Mutating a minibinder against a DUF86 domain-containing protein

Target, a DUF86 domain-containing protein from Alphaproteobacteria: MTANRLPDYLDHMRLAASEALDFLEGSSFNTFAEDRRTQKAVFMSLIFIGEAAARILERFPDFTAAHPEIAWVEMRGMRNRLTHVYFEVDLAIIWNTVQQELPRLLRSLEPQ

Starting binder, 63 residues: SRSEEAFEAAVRLFERIFGDLLRLLEEAEGDEEEREEIWAELVRTYEIFSIVYQLFEEDEEEQ

All structures and binding effects here come from computation, not from laboratory measurement.

Step 1. With Arg23→Met and Leu55→Ala in the binder, predicted affinity holds steady, so the starting design remains the incumbent, the best so far. Position 23 has no stable target contact either way. In helix 2, Ala55 still touches target Lys40 but gives up leucine's backbone hydrogen bond to it and the contact with target Tyr86, apparently at little cost.

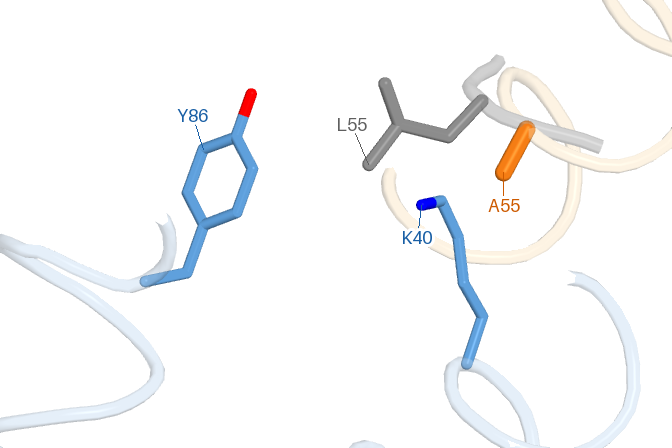
Leu55→Ala beside target Lys40 and Tyr86, with the old side chain gray, the new one orange and target residues blue. The close-ups each come from a single predicted structure, whose polar contacts are dashed; some don't hold up in repeat predictions, and the text doesn't count them.

Step 2. Once Glu41→Gln and Phe49→Leu are introduced in helix 2, the modelled interaction weakens. Gln41 keeps the hydrogen bond to target Tyr9 but, being neutral, loses the salt bridges to target Arg5 and Arg55. Leu49 only grazes target Met44, which phenylalanine rested against. Either loss could be responsible.

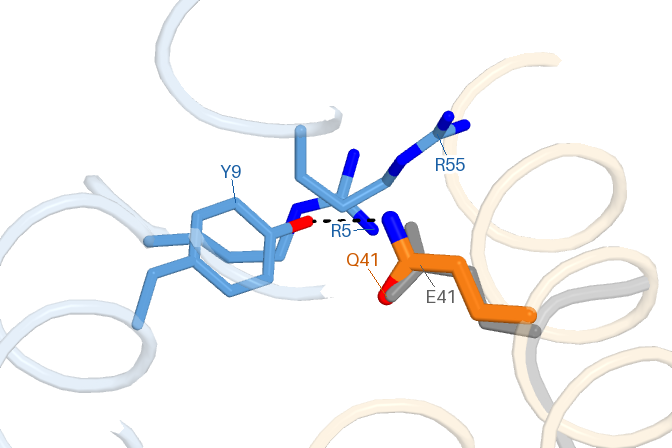
Glu41→Gln with target Arg5, Tyr9 and Arg55.

Step 3. The predicted effect of Arg44→Asp is neutral. Binder Arg44 pairs with target Glu51 but sits near target Arg55 and Arg79. Aspartate reverses this, bridging to Arg55 while lying close to Glu51. This mixed patch seems to offer either charge both a partner and a penalty.

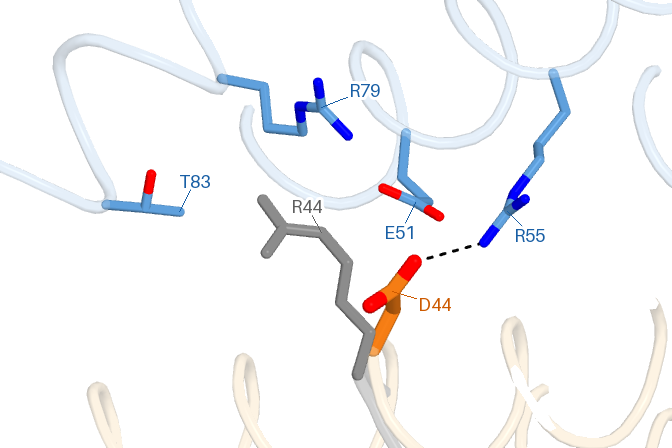
Arg44→Asp with target Glu51, Arg55 and Arg79.

Step 4. For Ala10→Ile with Val52→Arg, the prediction is no change from the incumbent. In helix 1, Ile10 adds target Phe23 to alanine's contacts with Ala41 and Met44. In helix 2, Arg52 stays against target Met44 and hydrogen-bonds to the backbone of target Thr83. Binder Thr45 and Leu55 lose some packing, perhaps offsetting the gains.

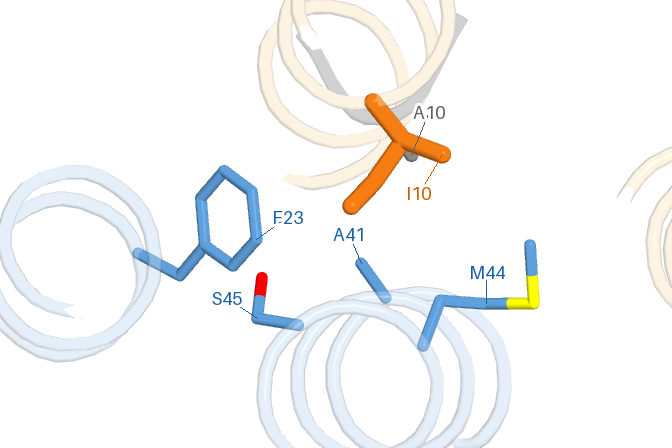
Ala10→Ile with target Phe23, Ala41 and Met44.

Step 5. Modelled engagement of the target by the Ile48→Thr, Asp59→Tyr variant wanes. Isoleucine lies across target Ile47, Phe48 and Glu51, whereas the smaller, polar threonine keeps only Ile47. Tyr59 drops the salt bridge to target Lys40 and finds no lasting replacement. Hydrophobic cover and a charge pair go together, so their costs can't be separated.

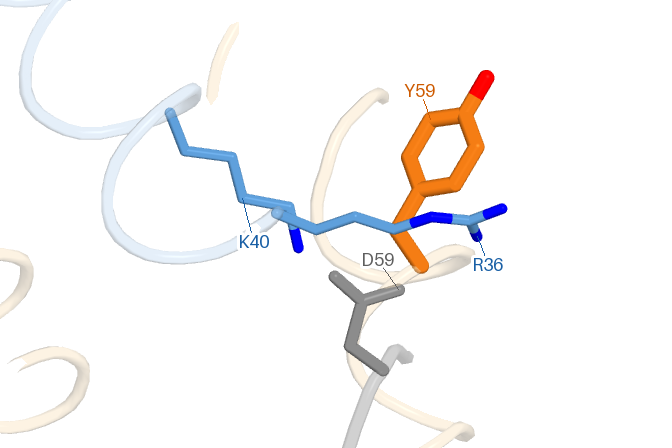
Asp59→Tyr near target Arg36 and Lys40.

Step 6. In silico, the Thr45→Glu variant's affinity declines relative to the incumbent. Threonine sits against target Phe48, while glutamate just brushes Phe48 and Glu51. A carboxylate probably fits poorly between an aromatic ring and another acid. Binder Glu34 also loses its bridge to target Arg59.

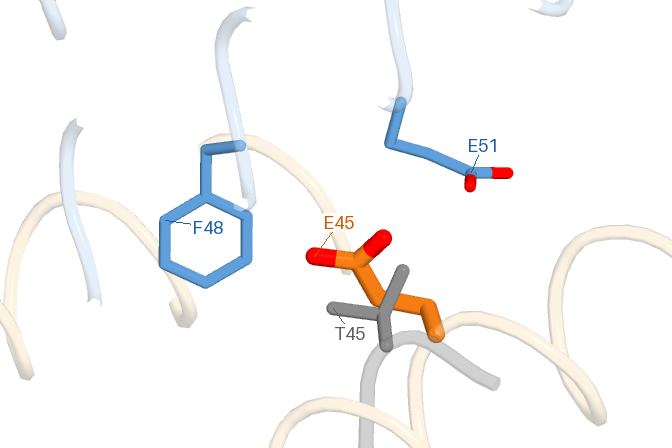
Thr45→Glu with target Phe48 and Glu51.

Step 7. Ser3→Arg modifies the start of helix 1, and predicted affinity stays level. Serine touches target Arg37, and arginine settles on no partner, which suggests that the original contact contributes little.

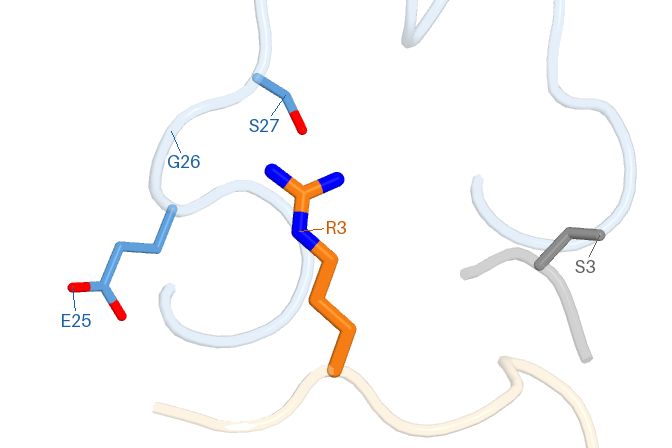
Ser3→Arg near target Glu25, Gly26 and Ser27, with the old binder laid onto the new pose.

Step 8. Once Ala6→Phe is in place, the computed interaction is essentially unaltered. The ring keeps alanine's contact with target Phe23 and also reaches Thr38 and Ala41. Meanwhile, binder Thr45 leaves target Phe48 and binder Phe56 leaves target Arg37, so the added bulk may simply redistribute the packing.

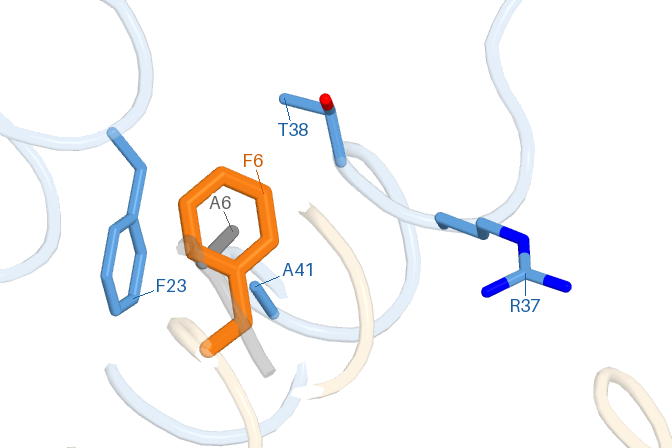
Ala6→Phe with target Phe23, Thr38 and Ala41.

Step 9. The effect of Phe56→Met on predicted binding is strongly positive, and this variant becomes the incumbent. Near the end of helix 2, phenylalanine lies against target Arg37 and Lys40, while methionine lies against Lys40 and Ala41. A flexible, unbranched chain plausibly fits beside the small alanine better than a rigid ring does. The contacts alone don't explain so large a gain, especially as binder Leu55 loses its backbone hydrogen bond to target Lys40.

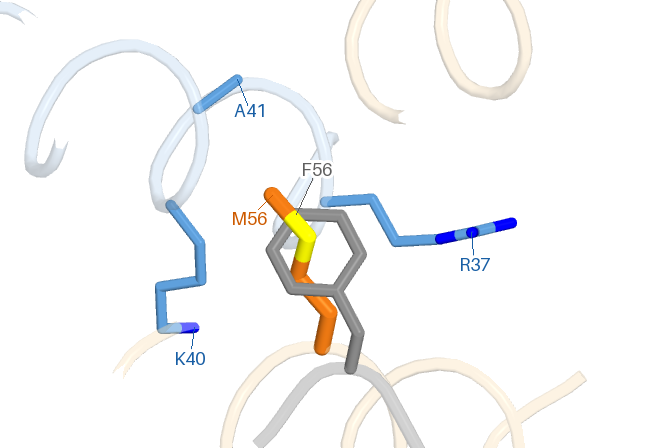
Phe56→Met with target Arg37, Lys40 and Ala41.

Step 10. For Arg16→Thr with Glu34→Pro, the call is weaker predicted binding than the Met56 incumbent. Thr16 preserves the contact with target Leu15. Pro34 forfeits the salt bridges to target Arg5 and Arg59 and may also disturb helix 2, making it the likelier cause, though it isn't tested alone.

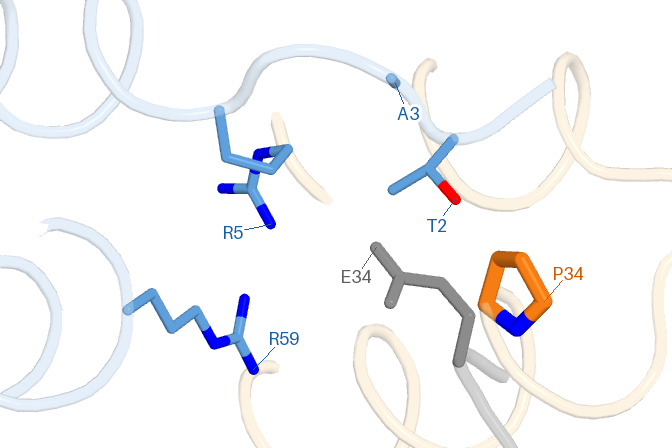
Glu34→Pro near target Arg5 and Arg59.

Step 11. With Glu41→Ser, modelled engagement fades. Serine keeps only a hydrogen bond to target Arg55, losing both arginine salt bridges and the hydrogen bond and packing with target Tyr9. This single mutation shows that position 41 matters. Read with step 2, it suggests a need for both reach and negative charge.

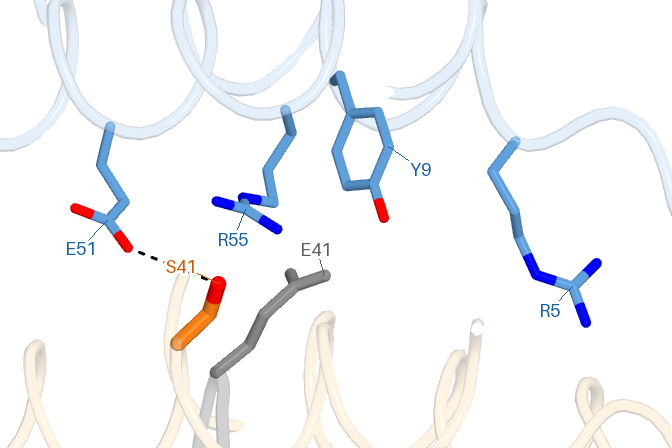
Glu41→Ser with target Arg5, Tyr9 and Arg55.

Step 12. In silico, the Ala9→Gly, Glu37→Tyr variant improves on the incumbent and replaces it, carrying Met56 along. In helix 2, Glu37 was bridging to target Arg5 and Arg59. Tyrosine instead lies against target Arg55 and Arg59 and hydrogen-bonds to Arg55 and Glu58, a sensible fit for an aromatic ring with a hydroxyl. In helix 1, Gly9 loosens alanine's contact with target Phe23, while binder Leu13 now reaches target Glu19. Either mutation, or both, could supply the gain.

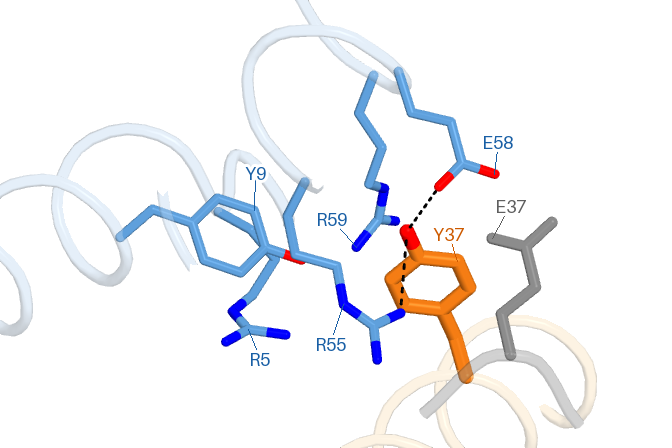
Glu37→Tyr with target Arg55, Glu58 and Arg59.

Step 13. The binder takes Val43→Ala, and its predicted affinity holds steady. Neither side chain at this helix 2 position keeps contact with the target, so there is little at the interface to gain or lose.

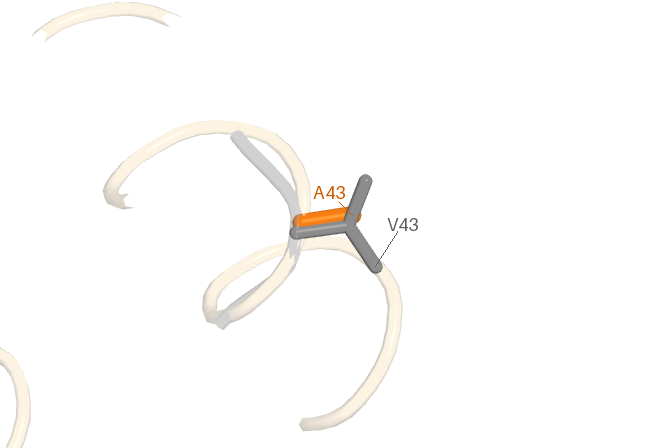
Val43→Ala, with no target residue close enough to draw.

Step 14. Once Val52→Ser is introduced, the modelled interaction stays about the same. Valine touches target Lys40 and Met44, and serine retains Met44. Binder Met56 also picks up target Arg37. Together with Arg52 in step 4, this points to a tolerant position.

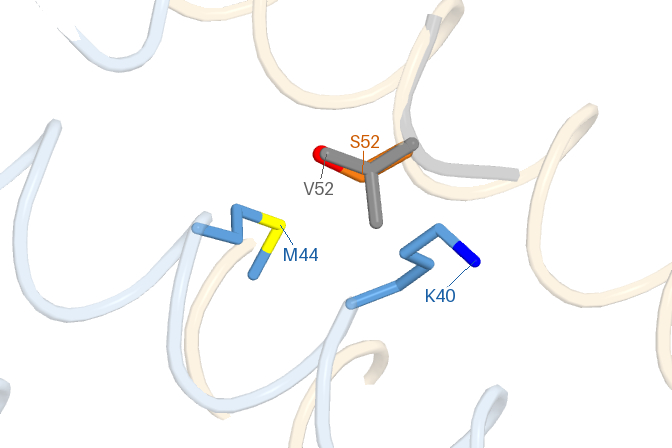
Val52→Ser with target Lys40 and Met44.

Step 15. The combined effect of Leu24→Met and Glu32→Gly is predicted to be neutral. In helix 1, Met24 covers target Arg5 and Asp8 as leucine does and adds a backbone hydrogen bond to Arg5, but binder Glu41 loses its salt bridge to that arginine. Position 32 has no stable target contact in either form.

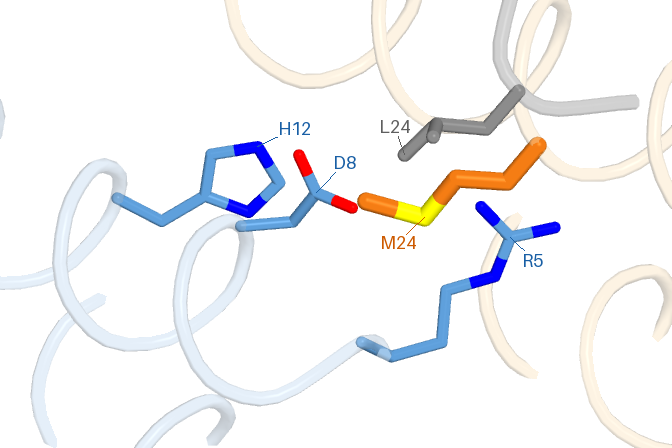
Leu24→Met with target Arg5 and Asp8.

Step 16. For Gly9→Ala with Glu34→Asp, predicted binding is far weaker than the incumbent's. The shorter Asp34 still reaches target Arg5 but misses Arg59. Ala9 restores contact with target Phe23, while binder Leu13 loses target Glu19 and Met44. Glutamate's length may matter, as may the room glycine leaves for helix 1 to settle, but this pair can't distinguish the two.

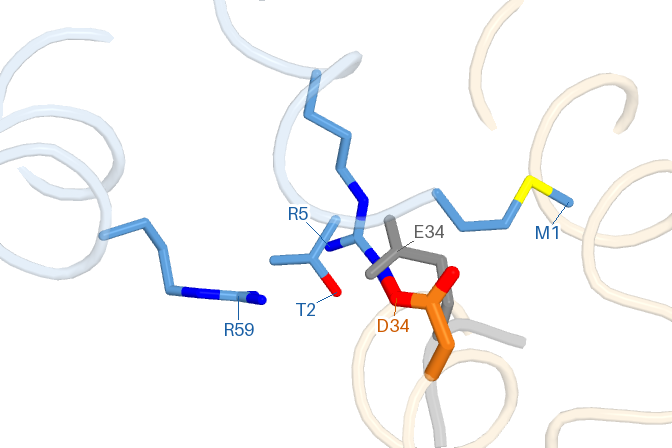
Glu34→Asp with target Arg5 and Arg59.

Step 17. Computed engagement by the Asp20→Ser variant persists unchanged. In helix 1, serine preserves aspartate's hydrogen bond to target His12 and also rests against it. A small polar partner seems sufficient here, with or without charge.

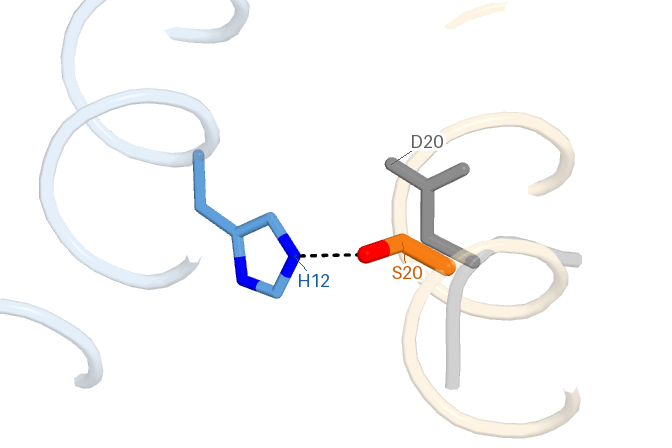
Asp20→Ser with target His12.

Step 18. In silico, the Glu5→Arg variant's affinity is on par with the incumbent's. Binder Glu5 has no regular partner, and arginine only skims target Asp22, Phe23 and Glu25. Bringing a positive charge near those acids without forming a salt bridge appears to add little.

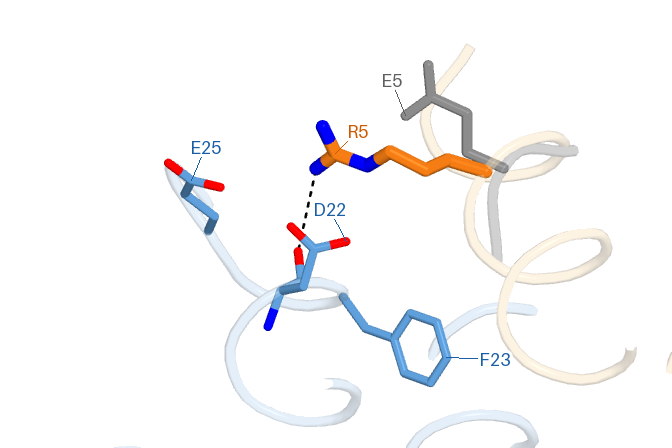
Glu5→Arg near target Asp22, Phe23 and Glu25.

Step 19. With Phe7→Met and Asp59→His, predicted affinity falls. Met7 keeps phenylalanine's contact with target Arg37. His59 loses the contact with target Arg36 and the salt bridge to Lys40, which it now hardly reaches. As in step 5, losing the acid is a plausible cause, though again a second mutation accompanies it.

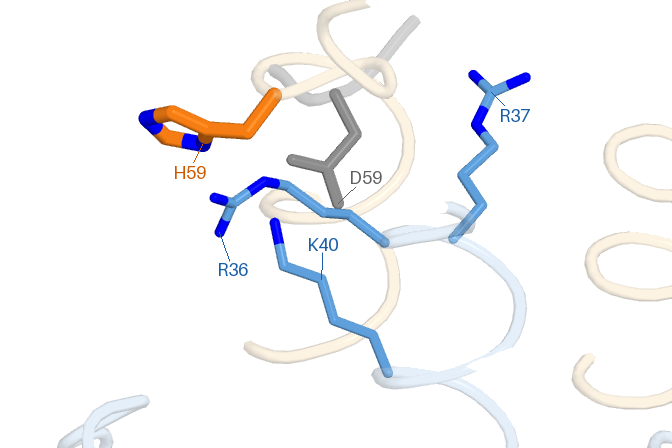
Asp59→His near target Arg36, Arg37 and Lys40.

The best design overall is the one from step 12, carrying Ala9→Gly, Glu37→Tyr and Phe56→Met. It is predicted to bind far better than the start, with a confidently modelled interface.

Final binder: SRSEEAFEGAVRLFERIFGDLLRLLEEAEGDEEEREYIWAELVRTYEIFSIVYQLMEEDEEEQ

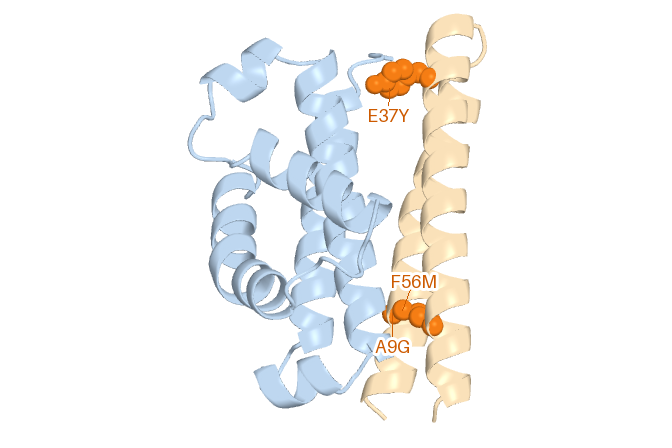
The final complex, with the target pale blue, the binder pale orange and side chains that differ from the start as orange spheres.

For this target, the predictions favor a largely hydrophobic center flanked by acids. Binder Leu13, Ile17, Thr45, Ile48 and Phe49 cover the surface around target Met44, Ile47 and Phe48. The clearest gain comes from flexible methionine at binder position 56, against target Lys40 and Ala41. Full-length glutamates at binder 34 and 41 suit the patch of target Arg5, Tyr9 and Arg59, and aspartate at binder 59 suits target Lys40, though only 41 is tested alone. Tyrosine at binder 37, against target Arg55 and Arg59, is favored together with glycine at 9.

The predictions argue against an acid at binder 45 and against shortening or neutralizing those flanking acids. More tentatively, they disfavor smaller side chains at 48 and 49. Binder positions 3, 5, 6, 20, 43, 44 and 52 tolerate the substitutions tried, and extra bulk at 6 or 10 brings no evident benefit.